User: The target is a bacterial HEPN domain-containing protein.

Target sequence: MNAIKDDLTKGWLIKAKRDLLSARQLAQGPAPLLDTAAYHCQQAGEKAIKGFLVFHDIRFEKTHDLDVLISQAAEIETGFLACRQAGRILTPLAVAFRYPGDYIEPELEEYQEAFSAAQEIYDFVTDLLPERLNA

Starting antibody Fv: VH: QVQLVQSGAEVKKPGASVKVSCKASGYGDPLFQYHWVRQAPGQGLEWMGWIASYFFRIKYAPRLQDRVTMTRDTSTSTVYMELSSLRSEDTAVYYCARPPIGGAGSYWGQGTTVTVSS VL: DVVMTQSPLSLPVTLGQPASISCKSSQSLQDSSGNDNLHWFQQRPGQSPRRLIYKASNRLSGVPDRFSGSGSGTDFTLKISRVEAEDVGVYYCMQQLGSISTFGQGTRLEIK

Model: All structures and binding effects here are model predictions, and none is an experimental finding.

User: Numbering sequentially along each chain, the first design makes VH F56H and VH R57V. VH F56 rests on target R88 and I89, while VH R57 touches target I104 and forms a salt bridge with E110. Does the variant bind less or more avidly than the start?

Model: Less avidly, by prediction, so the start remains the running best. The variant has no reliable pose from which to read contacts. Valine cannot pair with a glutamate's charge, which may explain the loss, though either edit could contribute.

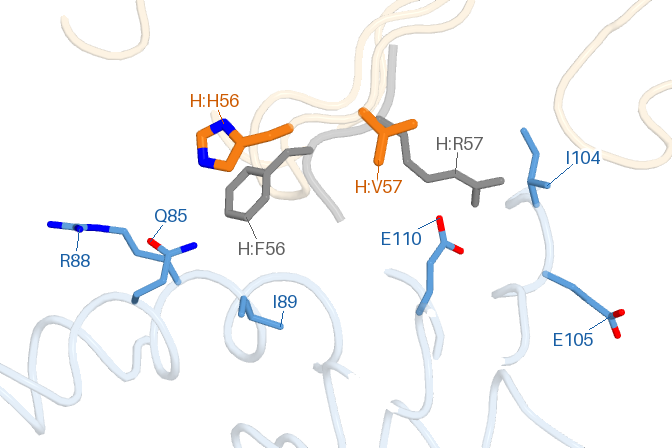
VH F56H and R57V laid onto the starting pose near target R88, I89 and E110, with old side chains gray, new ones orange and target residues blue. Throughout, dashed lines are the polar contacts of just the one model drawn; the discussion ignores those that don't recur across predictions.

User: Next come VH Q33L and VL Q96S. VH Q33 grazes target Y103, and VL Q96 lies against target I104. Is this version a better binder than the running best?

Model: Yes, it is predicted to be far better and becomes the running best. VH L33 packs against target Y103 and I104, while VL S96 only brushes target D102. VH F32 gains target P92 and V95, and VH Y54 gains P92, although a few other contacts lapse. Leucine plausibly suits those hydrophobic neighbours better than polar glutamine does, but the two edits cannot be credited separately.

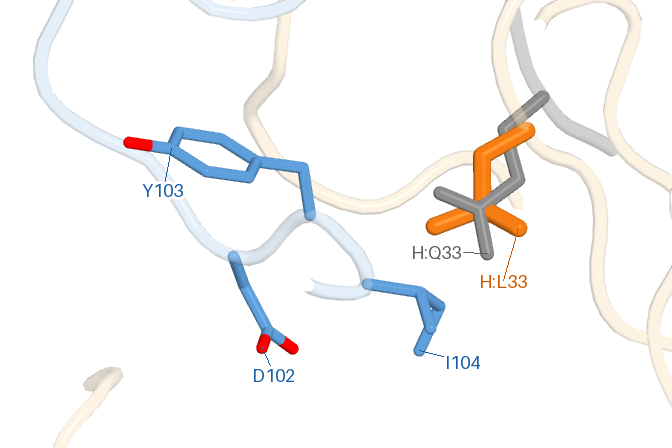
VH Q33L beside target D102, Y103 and I104.

User: On that background, take VH L33I and VH R57N. The leucine touches target Y103 and I104. The arginine now forms salt bridges with target E107 and E110 and a hydrogen bond to the E105 backbone. Do these edits weaken the interaction?

Model: Yes, the modelled interaction weakens greatly, and its geometry is uncertain. Asparagine is short and neutral, so it probably cannot replace the arginine among the glutamates. Isoleucine's different branching may also matter.

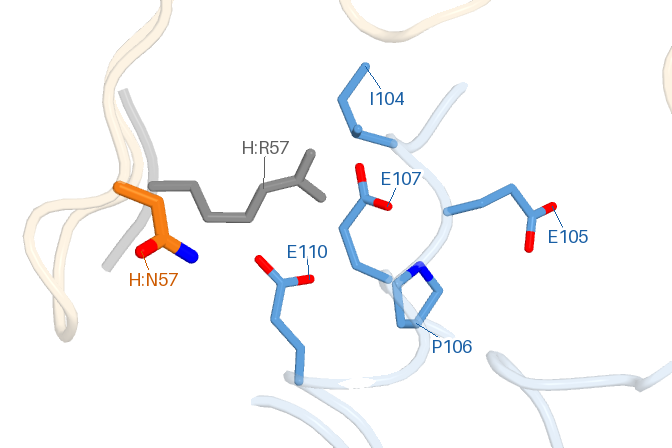
VH R57N overlaid on the earlier pose near target E105, E107 and E110.

User: Consider VH Y54R and VH F55Y. VH Y54 contacts target P92, A96, F97 and I104, hydrogen bonding to the I104 backbone. VH F55 sits among target L93, F97, P106, E110 and A114. True or false: this design no longer binds as well as the running best.

Model: True, it is expected to bind far less well, and no dependable pose emerges. The edits bring a charge and a hydroxyl to a largely nonpolar patch, where burying either is probably costly.

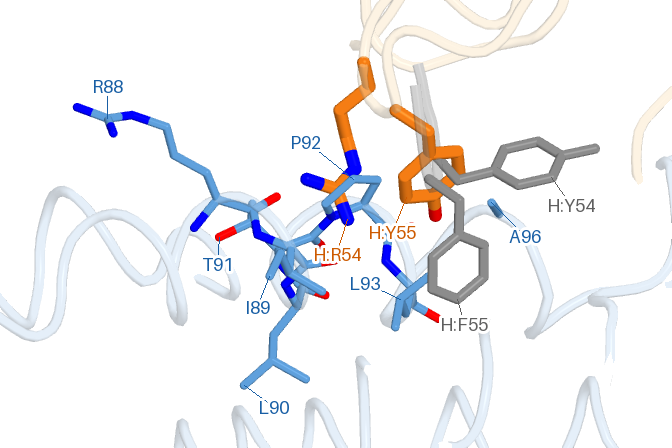
VH Y54R and F55Y placed on the earlier pose beside target P92, L93 and A96.

User: Now VH R57M and VH G102F. The arginine engages target E105, E107 and E110, and the glycine lightly touches target V95, A96 and Y99. Tell me plainly whether the edits help or harm binding.

Model: They harm predicted binding severely, leaving the new contacts unresolved. Methionine keeps much of arginine's length but none of its charge, and a phenyl ring may not fit where glycine sits in CDR-H3.

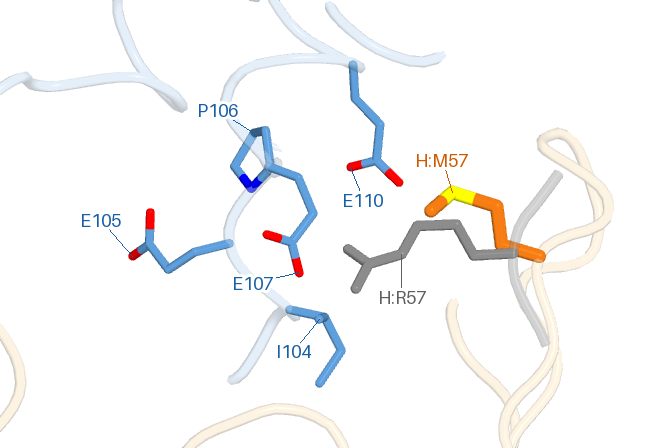
VH R57M superimposed on the earlier pose near target E105, E107 and E110.

User: Another design pairs VH L33F with VH Y54A. The leucine meets target Y103 and I104, and the tyrosine spans target P92, A96, F97 and I104. For binding, is this an improvement or a regression?

Model: A large predicted regression. VH F33 lies against target D102 instead, and VH A54 only skims its patch, without the hydrogen bond. VH F32 also loses target A96. Alanine seems too small to fill the tyrosine's space, and phenylalanine may be too bulky for the leucine's.

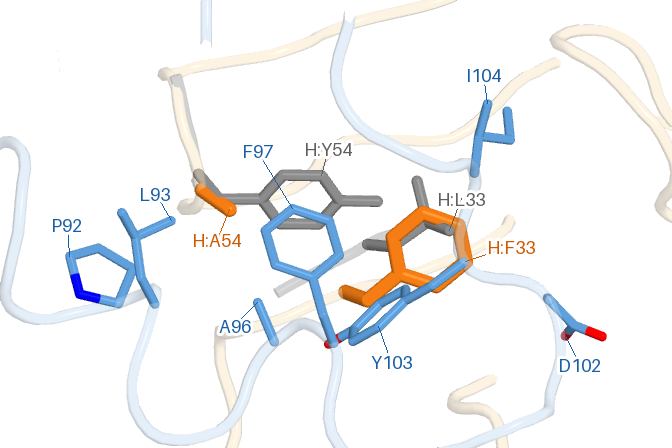
VH L33F and Y54A with target P92, A96, F97, D102, Y103 and I104.

User: What about VH F56Y and VH R57A? The phenylalanine leans on target R88, and the arginine reaches target E105, E107 and E110. Is binding less or more avid than in the running best?

Model: Far less avid in the predictions, with no trustworthy placement on the target. Removing the arginine's salt bridges is a likely cause, though the added hydroxyl is not tested alone.

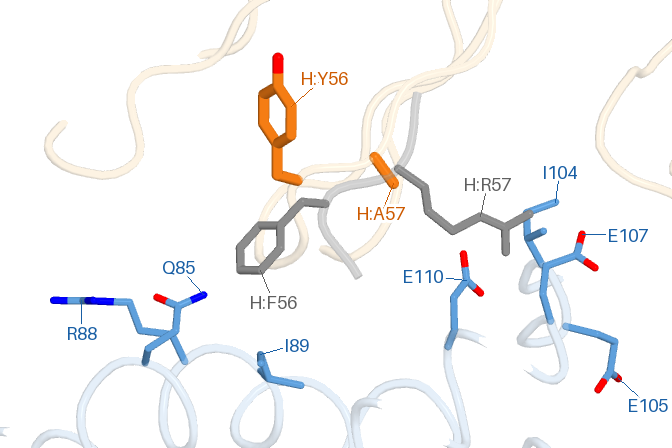
VH F56Y and R57A laid onto the earlier pose near target R88, E107 and E110.

User: Take VH F55L with VL Y54H. VH F55 occupies the pocket around target L93, F97 and P106, while VL Y54, a framework residue, covers target G101 and D102. Does this make a better binder?

Model: No, it is predicted to be a much poorer one, and its contacts cannot be assigned with confidence. Leucine is still hydrophobic, so the pocket may need a ring's size and shape, but the smaller, more polar histidine could also be responsible.

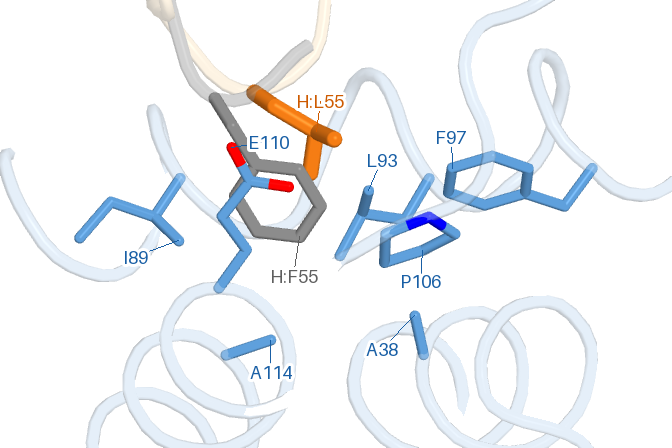
VH F55L among target L93, F97, P106, E110 and A114.

User: Next are VH R57H and VH P100S. The arginine pairs with target E107 and E110. The proline rests on target G101 and D102, with a backbone-to-backbone hydrogen bond to D102. Does the interaction weaken?

Model: Yes, the computed interaction weakens sharply, without a settled pose. Histidine is shorter than arginine and mostly uncharged, and serine may loosen a loop that proline holds in position for that hydrogen bond.

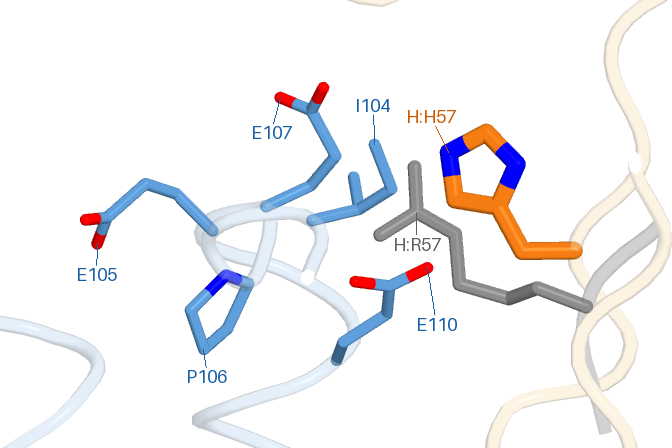
VH R57H near target E105, E107 and E110.

User: Suppose the edits are VH F55V and VH G102F. The phenylalanine nestles by target L93 and F97, and the glycine grazes target V95, A96 and Y99. True or false: binding falls below that of the running best.

Model: True, predicted binding falls far below it. The new arrangement is unclear, but valine could leave the pocket underfilled while the added ring crowds CDR-H3.

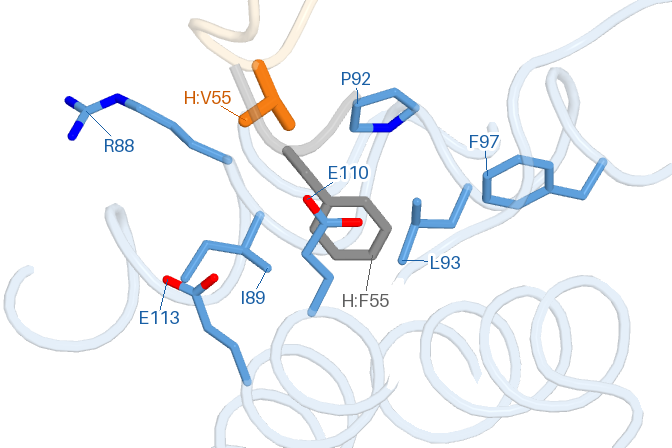
VH F55V overlaid on the earlier pose beside target L93, F97 and E110.

User: Now VH F55S and VH P100G, replacing the ring against target L93 and F97 and the proline against target G101 and D102. Do they help or harm?

Model: They do great harm to expected binding, and the model cannot place the binder reliably. Serine offers little nonpolar surface and glycine adds flexibility, so both packing and loop shape may suffer.

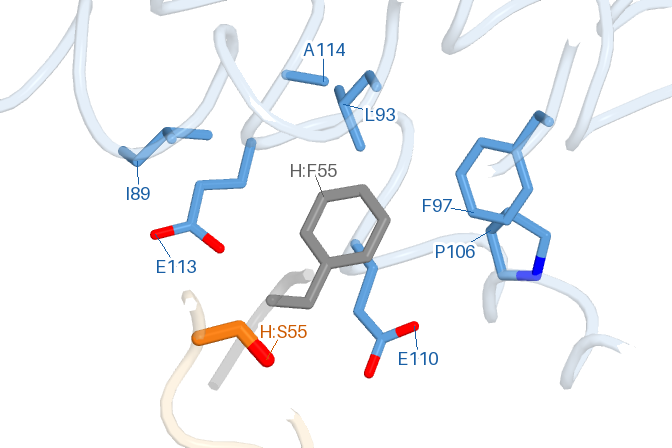
VH F55S placed on the earlier pose among target L93, F97, P106 and A114.

User: Consider VH Y34L and VH W50Y. VH Y34 has no consistent contact with the target, and VH W50 touches target I104. Is this an improvement or a regression in binding?

Model: A predicted improvement, and both edits join VH Q33L and VL Q96S in the running best. VH Y50 still touches target I104, and VH L34 makes no steady contact. VH R57 loses its salt bridge to target E107 and its packing against E110, while keeping the E110 salt bridge. These contacts do not explain the gain.

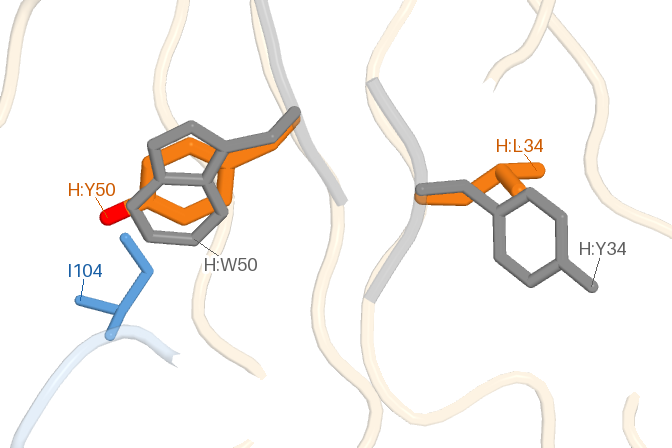
VH Y34L and W50Y with target I104.

User: From there, take VH F55Q and VL Y54F. The phenylalanine contacts target L93, F97, P106, E110 and A114, and the tyrosine contacts target G101 and D102. Does the variant bind less or more avidly?

Model: Much less avidly, as modelled. VH Q55 touches and hydrogen bonds to target E110 but gives up the rest of the pocket. VL F54 lies on target P100 and G101, while VL H39 and VL S96 gain hydrogen bonds to target D102. The added polar contacts apparently cannot make up for the lost hydrophobic packing.

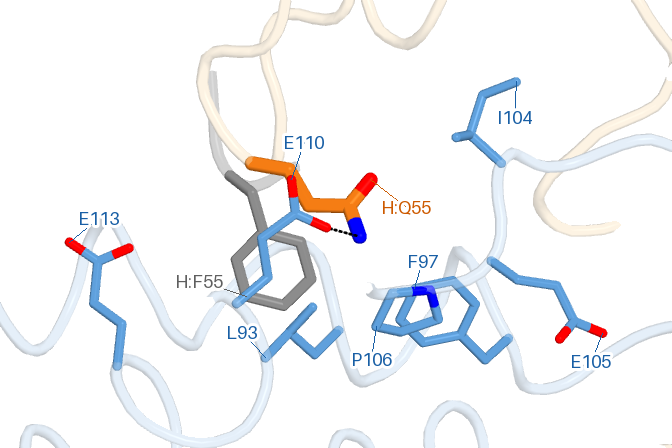
VH F55Q beside target L93, F97, P106 and E110.

User: Another pair is VH Y54L and VL D31F. The tyrosine covers target P92, A96, F97 and I104 and bonds to the I104 backbone. The aspartate sits near the similarly charged target E105. Is this the better binder?

Model: No, it is predicted to be poorer. VH L54 keeps target P92, A96 and F97 but loses I104 and the hydrogen bond. VL F31 packs against target E105. VH F32 loses target P92, V95 and A96, as VH P30 picks up T91 and VH L31 picks up V95 and A96. The losses may outweigh any relief of charge repulsion.

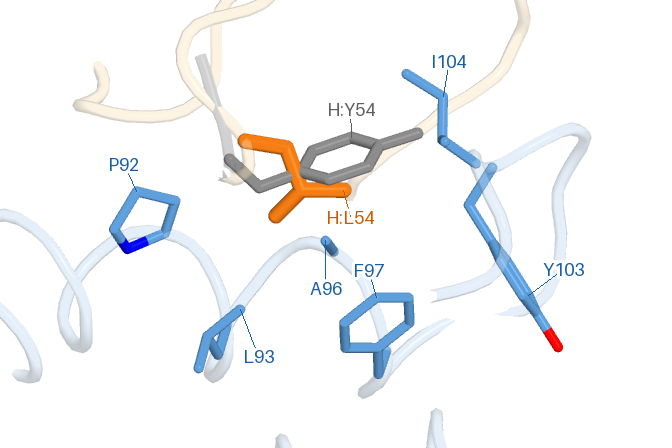
VH Y54L with target P92, A96, F97 and I104.

User: What of VH F32H and VL Y54Q? The phenylalanine lies along the target helix at P92, V95 and A96, and the tyrosine meets the target loop at G101 and D102. Do these edits weaken the interaction?

Model: Yes, the predicted weakening is large. VH H32 retains only target P92, and VL Q54 scarcely reaches the loop. VH P100 also stops packing against that loop, although VL H39 and VL S96 gain hydrogen bonds to target D102. The more polar replacements probably cover these surfaces less well.

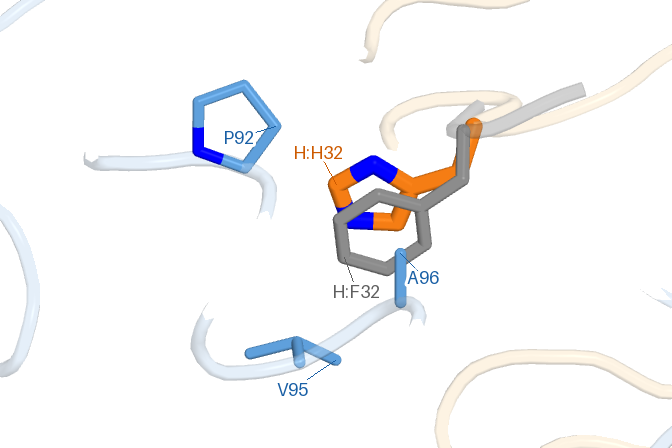
VH F32H beside target P92, V95 and A96.

User: Next come VH Y50R and VL S33N. The tyrosine rests on target I104, and the serine just brushes target E105. True or false: this design binds less well than the running best.

Model: True, its computed binding is weaker. VH R50 still touches target I104, VL N33 hydrogen bonds to target E105, and VH R57 regains packing against target E110. The contacts alone do not account for the decline, though a charge beside the nonpolar isoleucine may be costly.

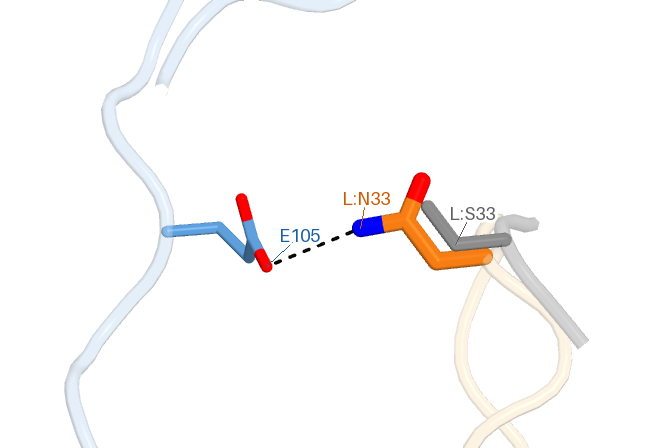
VL S33N next to target E105.

User: Take VH F55T and VH R57S. The phenylalanine fills the pocket by target L93 and F97. The arginine bonds to the target E105 backbone, touches E107 and pairs with E110. Plainly, do the edits help or harm?

Model: They harm modelled binding greatly, and no credible pose results. Two short polar side chains probably supply neither the pocket's packing nor the charge pairing.

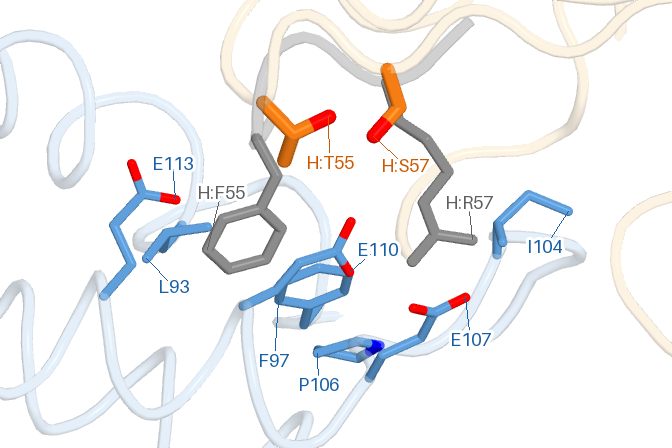
VH F55T and R57S laid onto the earlier pose near target L93, F97, E107 and E110.

User: Which design is best overall?

Model: The one carrying VH Q33L, VH Y34L, VH W50Y and VL Q96S. It is predicted to bind far better than the start, and its interface is modelled with confidence.

Its sequence: VH: QVQLVQSGAEVKKPGASVKVSCKASGYGDPLFLLHWVRQAPGQGLEWMGYIASYFFRIKYAPRLQDRVTMTRDTSTSTVYMELSSLRSEDTAVYYCARPPIGGAGSYWGQGTTVTVSS VL: DVVMTQSPLSLPVTLGQPASISCKSSQSLQDSSGNDNLHWFQQRPGQSPRRLIYKASNRLSGVPDRFSGSGSGTDFTLKISRVEAEDVGVYYCMQSLGSISTFGQGTRLEIK

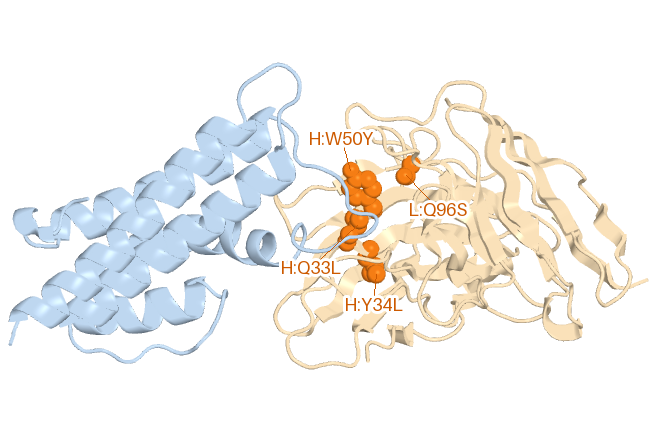
The whole final complex, with the target pale blue, the binder pale orange and side chains that differ from the start as orange spheres.

User: What does this target want from a binder?

Model: Every edit comes paired with another, so preferences at single positions are inferences. The predictions favor aromatic rings on the target's nonpolar surface: VH F55 among L93, F97, P106 and A114, VH F32 on P92, V95 and A96, and VH Y54 both packing and hydrogen bonding to the I104 backbone. Around target Y103 and I104, they favor the uncharged packing of VH L33 and VH Y50, accompanied by VH L34 and a small VL S96.

For the target's acidic residues, they favor arginines, with VH R57 at E110 and VL R51 at D102, although the latter is never varied. Rigid VH P100 and aromatic VL Y54 cover target G101 and D102.

The predictions argue against shrinking VH F55 or making it polar, replacing VH Y54 or VH R57, loosening VH P100, and putting a bulky ring at VH G102. Extra hydrogen bonds are not expected to rescue a design that gives up this hydrophobic packing.